# Fitting a two-helix minibinder to a DUF1521 protein

A phenylalanine near the target's C-terminus, touched by both helices of the starting minibinder, marks one end of this binding site. The target is a DUF1521 domain-containing protein from Bradyrhizobium, possibly just one domain of it. Nothing here is measured: the structures are predicted, and each outcome comes from comparing computed interfaces.

Target sequence: MWSHEVKDGKATINLGDKYTITADEKDGTWTVRNNQTGHVSRIHGDPHVDANGDGKDDFDFKKGMTFQLDDGTKITVDTVDYGKGKTISSKLTITNGDNAMVVEGLGDDKDGKNNLKVTQSNAGRTLDQLTSDGAQTIHETNQGWVDNSGRKVTQSVLINHNENPDAPPDFKTMMREAMFRRIFGRDAQPA

Starting binder: SEYMRLLNKYMKEAIRQFDENVPFLAKQAGGKSPEEFKKRIYKIFDEIYEELKKEIEERDRRE

All mutations are in the binder, whose residues run from 1 to 63; residues with higher numbers belong to the target. Each design is made from the running best and compared with it.

## Design 1

Q: What does Glu2→Arg/Gln17→Glu/Ile48→Val do to the starting binder?

A: It ranks higher and becomes the running best. In helix 1, Arg2 has no steady contact, and Glu17 keeps hydrogen bonds to the target's Thr126 but trades the one to Asp98 for a like-charge approach. In helix 2, Val48 still rests on Lys172, Met175 and Arg176. Binder Ala29 also gains contact with Leu130, though no single mutation can be credited.

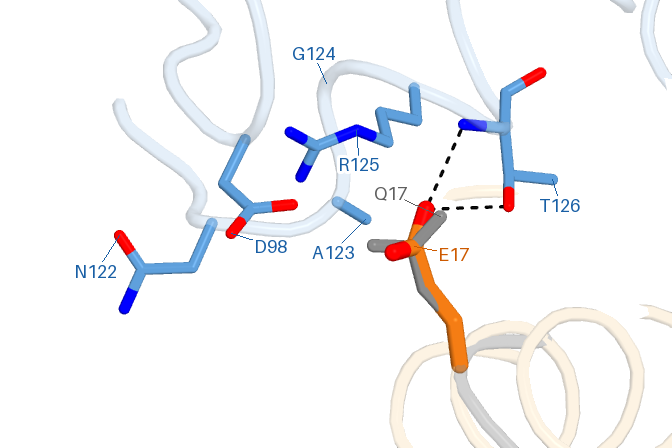
Gln17→Glu near Asp98 and Thr126, with the old side chain in gray, the new one in orange and target residues in blue. Each close-up shows one of several predicted models, with close polar atoms joined by dashes; some don't hold up in repeat predictions, and the text doesn't count them.

## Design 2

Q: What about Glu63→Gln, at the binder's C-terminus?

A: This is predicted to be helpful and is carried forward. It removes a negative charge, but neither side chain steadily touches the target, so contacts do not explain the gain.

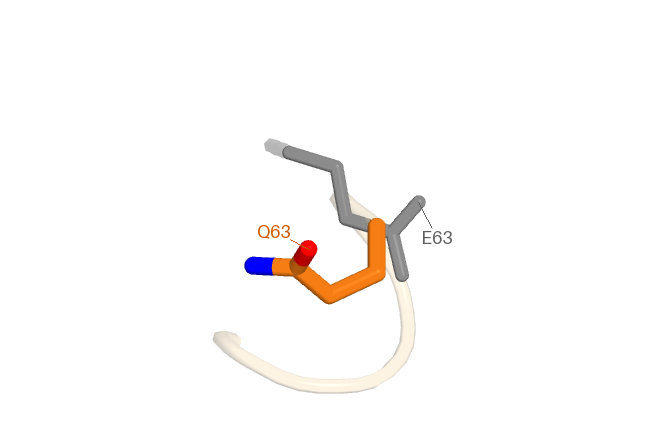
Glu63→Gln, with no target residue close enough to be drawn.

## Design 3

Q: How does Leu7→Phe/Phe24→His/Ile44→Asp/Phe45→Val fare?

A: It ranks far lower, with no reliable placement on the target. In the running best, Leu7 touches Ile183, Phe24 lies against Val102 and Leu127, Ile44 meets Phe171, and Phe45 meets Met175. Putting polar histidine and charged aspartate on these greasy surfaces may be the main cost.

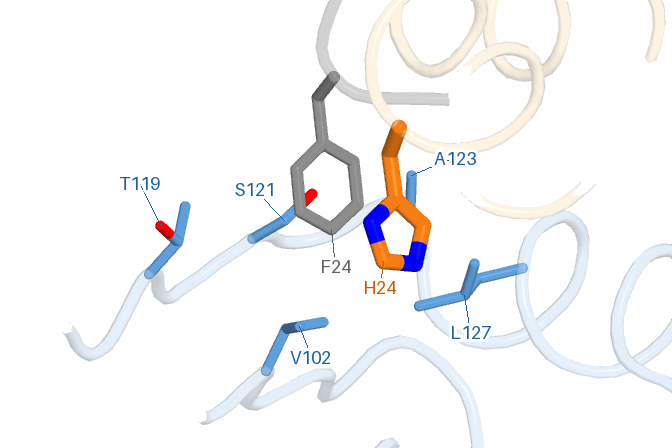
Phe24→His laid onto the earlier pose, near Val102, Thr119, Ser121, Ala123 and Leu127.

## Design 4

Q: What follows from Phe24→Tyr/Lys27→Asn/Ile41→Gln/Glu51→Lys?

A: Predicted binding diminishes sharply, and the pose becomes uncertain. The mutations remove Lys27's salt bridge to the target's Glu104 and reverse the charge that paired with Lys172 and Arg176. They also bring polar groups to the patches around Val102 and Phe171. Any of these could contribute.

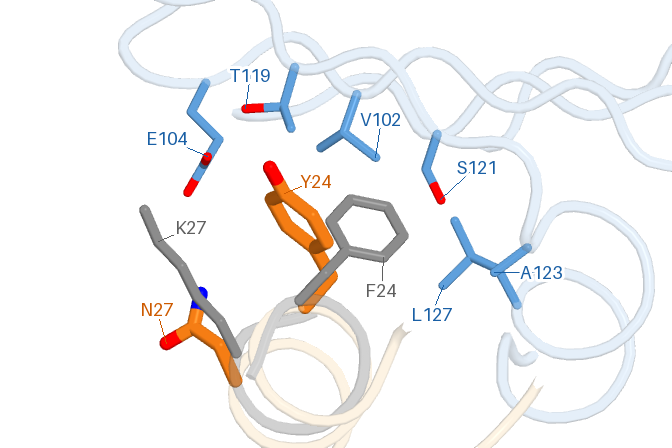
Phe24→Tyr/Lys27→Asn laid onto the earlier pose, near Val102, Glu104 and Leu127.

## Design 5

Q: What happens with Ile56→Val, late in helix 2?

A: The mutation is predicted to be very harmful, and no convincing complex emerges. Ile56 rests on the target's Phe184, and valine is one carbon smaller. Looser packing is possible, but so small a change hardly explains so large a drop.

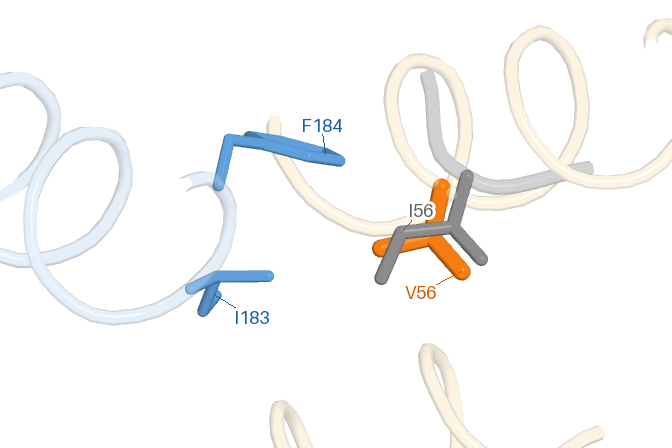
Ile56→Val laid onto the earlier pose, beside Ile183 and Phe184.

## Design 6

Q: How does Arg40→Trp/Ile41→Val/Ile56→Val/Arg59→Tyr compare?

A: It is predicted to boost binding and becomes the running best. Arg40 had no steady partner, whereas Trp40's broad ring reaches the target's Leu130 and Phe171. Val41 stays on Phe171, and Val56 and Tyr59 both touch Phe184. The added aromatic surface may offset the smaller valines; evidently the effect of Val56 depends on its company.

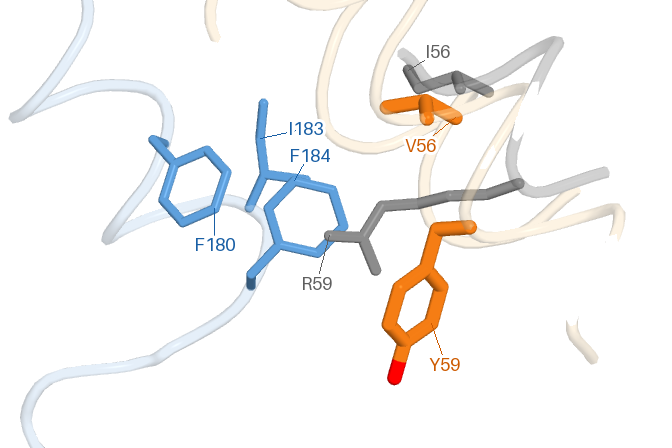
Arg59→Tyr/Ile56→Val beside Phe180, Ile183 and Phe184.

## Design 7

Q: What is the effect of Phe24→Met/Leu25→Met/Glu47→Tyr?

A: The design falls far below the running best and lacks a dependable pose. Phe24 and Leu25 had covered the target's Val102, Ala123, Leu127 and Leu130 between them, and flexible methionines may fit less snugly. Tyrosine also cannot replace Glu47's salt bridge to Lys172.

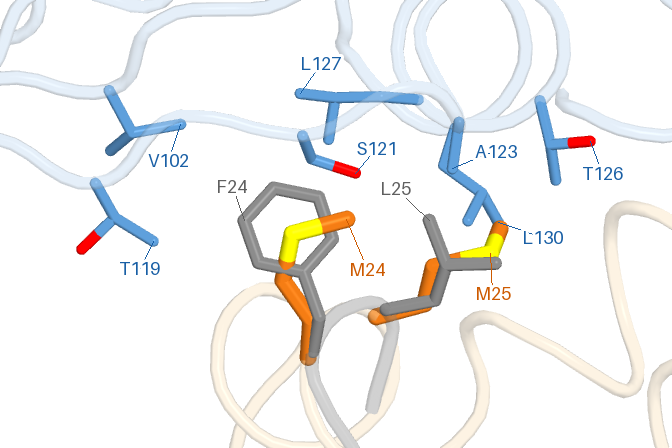
Phe24→Met/Leu25→Met laid onto the earlier pose, near Val102, Ala123, Leu127 and Leu130.

## Design 8

Q: Where does Leu6→Lys/Tyr10→Trp/Ile44→Leu/Val48→Tyr rank?

A: Far lower, and its position on the target is unresolved. Lysine puts a charge where Leu6 touched Ile183, while tryptophan enlarges the ring against Met179 and Arg182. Leu44 reshapes the contact with Phe171, and Tyr48 may crowd the space that valine fills beside Met175 and Arg176.

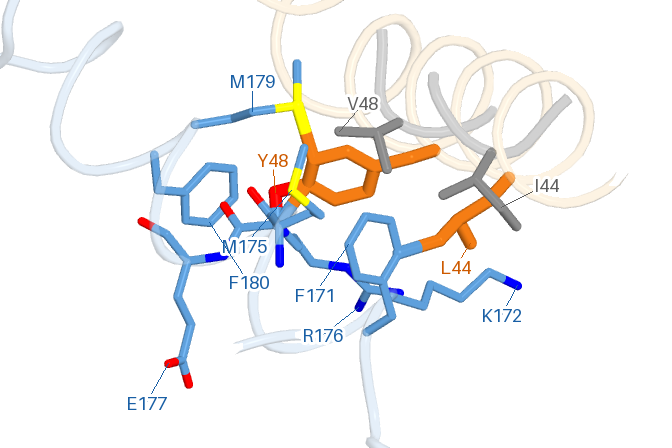
Val48→Tyr/Ile44→Leu near Phe171, Lys172, Met175 and Arg176.

## Design 9

Q: What does Tyr3→Gln do at the start of helix 1?

A: It is predicted to be harmless but brings no gain, so the running best stands. Glutamine touches the target's Ile183 and Phe184 as tyrosine did, suggesting that this position needs no ring.

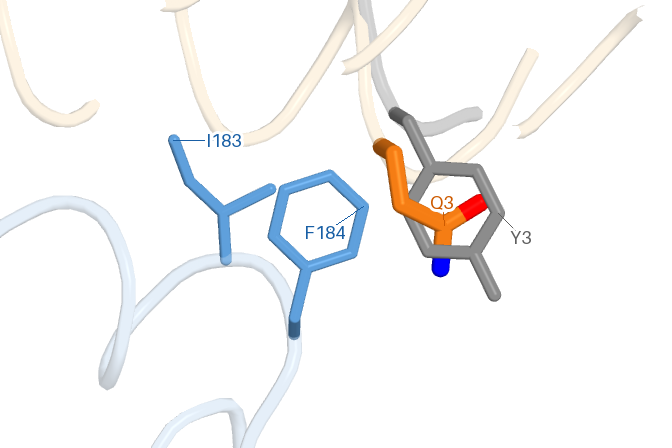
Tyr3→Gln beside Ile183 and Phe184.

## Design 10

Q: What comes of Glu13→Asp/Leu25→Phe/Ile44→Val/Val56→Tyr?

A: Binding is predicted to diminish greatly, with no trustworthy pose. The shorter Asp13 may struggle to reach the target's Arg182, and Val44 offers Phe171 less surface. Rings at 25 and 56 could be too bulky against Leu127 and Phe184, respectively.

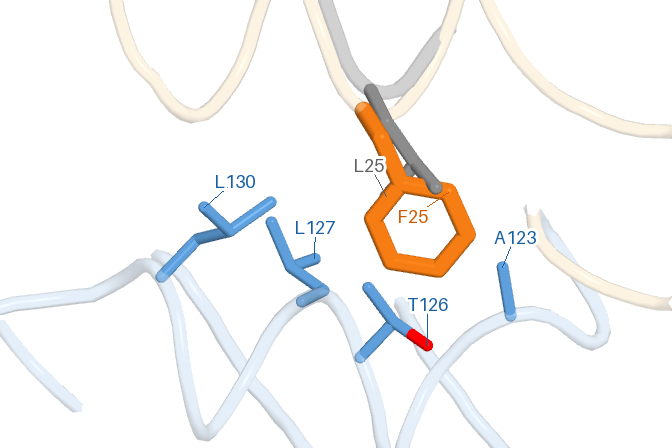
Leu25→Phe laid onto the earlier pose, near Ala123, Thr126, Leu127 and Leu130.

## Design 11

Q: How does the binder respond to Leu7→Pro/Glu13→Arg/Ile44→Leu/Leu52→Ile?

A: Its rank drops steeply, and the model cannot place it confidently. Proline tends to break helices, and Arg13 would face the target's Arg182 with like charge instead of a salt bridge. These are likely causes, although the reshaped contacts of 44 with Phe171 and 52 with Met179 and Phe180 may also matter.

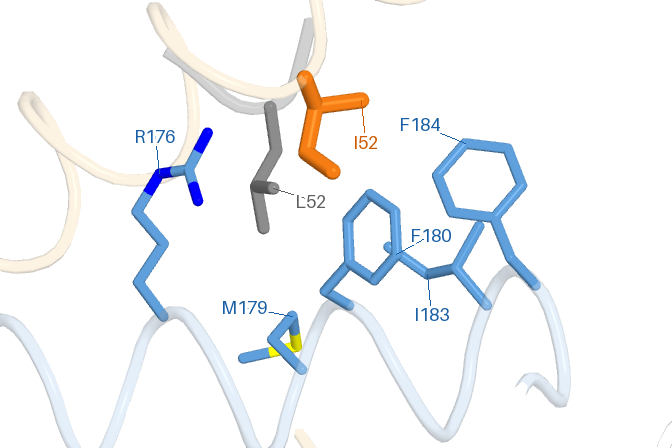
Leu52→Ile laid onto the earlier pose, near Arg176, Met179 and Phe180.

## Design 12

Q: What about Val22→Leu/Gly31→Tyr/Val41→Ile/Leu52→Phe?

A: The set is predicted to be harmful and is dropped. Positions 22 and 31 make no steady target contact, and Ile41 stays on Phe171. Phe52 keeps leucine's partners and adds Ile183 and Phe184, but binder Trp40 loses Leu130. The larger ring may shift the helix; extra contacts at one position need not improve the whole interface.

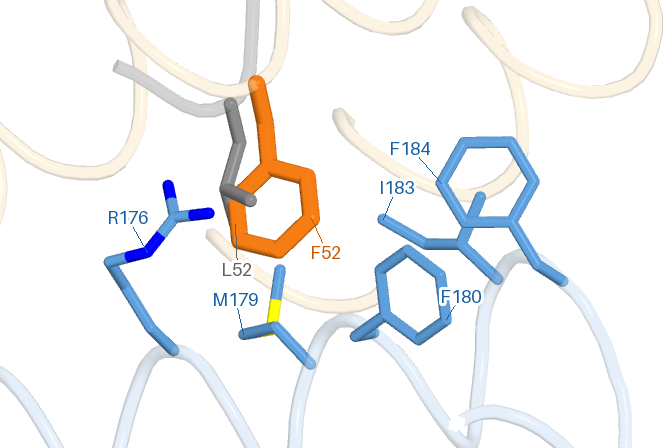
Leu52→Phe among Arg176, Met179, Phe180, Ile183 and Phe184.

## Design 13

Q: How does Leu25→Asp/Phe45→His/Glu51→Trp/Tyr59→Leu turn out?

A: It ranks much lower and has no well-defined pose. Aspartate would put a charge against the target's Leu127 and Leu130, and histidine a polar ring against Met175, both probably costly. Glu51's two salt bridges also go, as does the aromatic ring beside Phe184.

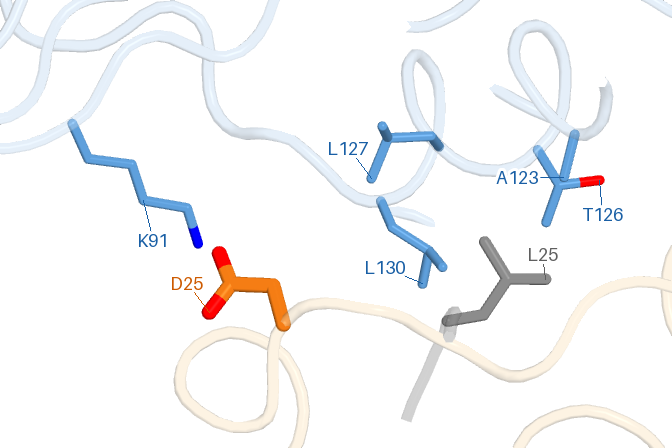
Leu25→Asp laid onto the earlier pose, near Ala123, Thr126, Leu127 and Leu130.

## Design 14

Q: What is the result of Tyr3→Gln/Met4→Arg/Met11→Ile/Glu55→Asp?

A: The ranking is essentially unchanged, and the running best stays. Gln3 keeps tyrosine's contacts, and Arg4 has no steady partner. Asp55 remains on the target's Phe180 and adds Phe184 and a salt bridge to Arg176, while Ile11 keeps Met179 but loses Met175. Gains and losses may cancel.

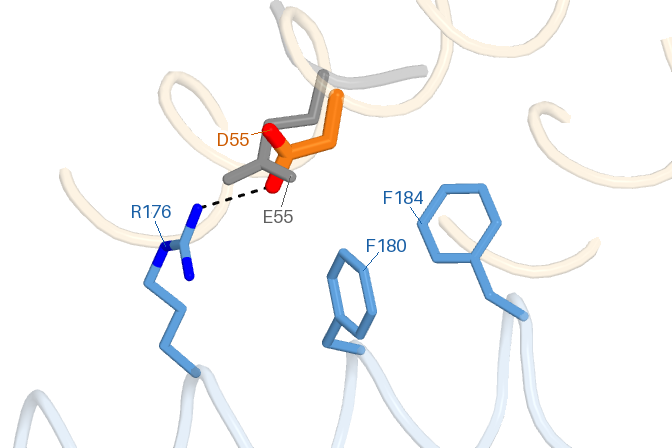
Glu55→Asp near Arg176, Phe180 and Phe184.

## Design 15

Q: What does Tyr3→Gln/Gly31→Phe/Phe45→Ile/Glu55→Asp do?

A: It ranks higher and becomes the running best. Gln3 keeps its partners, Ile45 takes over the contact with the target's Met175, and Asp55 touches Phe180 and Phe184 without a salt bridge. Phe31, in the loop, makes no steady contact, while Met11 loses Met175 and Val48 loses Lys172. Gln3 and Asp55 gave no net gain in Design 14, hinting at a role for 31 or 45, but the contacts offer no clear explanation.

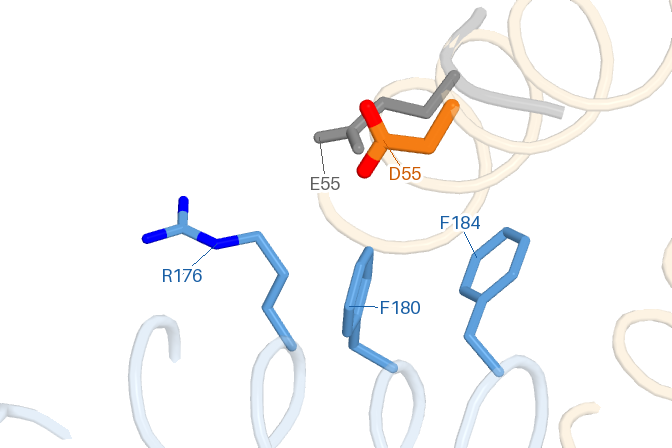
Glu55→Asp beside Arg176, Phe180 and Phe184.

## The overall best

Design 15 carries the mutations from Designs 1, 2 and 6 along with its own. It ranks far higher than the start, and its interface is predicted with confidence.

Final binder: SRQMRLLNKYMKEAIREFDENVPFLAKQAGFKSPEEFKKWVYKIIDEVYEELKKDVEEYDRRQ

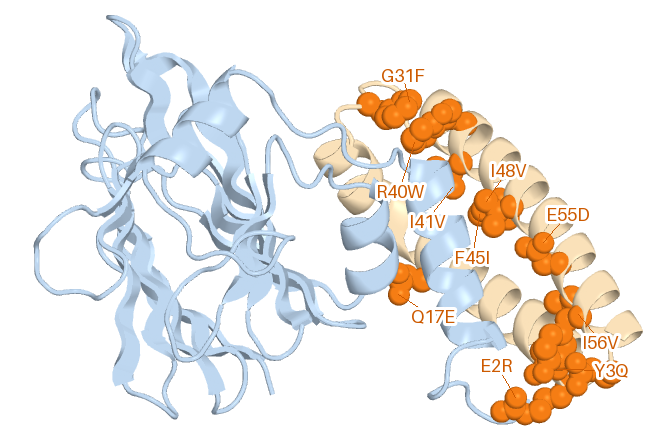
The final complex, with the target in pale blue, the binder in pale orange and side chains that differ from the start as orange spheres.

## What this target wants

The predictions favor hydrophobic cover along the site. Binder Phe24 and Leu25 serve the target's Val102, Leu127 and Leu130, and Trp40 spans Leu130 and Phe171. Aliphatic side chains at 41, 44, 45, 48 and 52 follow the target helix from Phe171 to Phe180. Leu6, Leu7 and Tyr10 meet Met179, Arg182 and Ile183, while Val56, accompanied by Tyr59, meets Phe184. Position 3 tolerates glutamine.

Around this core, the favored designs keep complementary charges: binder Glu13 with Arg182, Glu47 with Lys172, Glu51 with Lys172 and Arg176, and Lys27 with Glu104.

The predictions argue against polar or charged groups at 24, 25 and 44, large rings at 48 and 52, reversed salt-bridge charges and proline within a helix. Most of these were tried only in combination, so each remains an inference.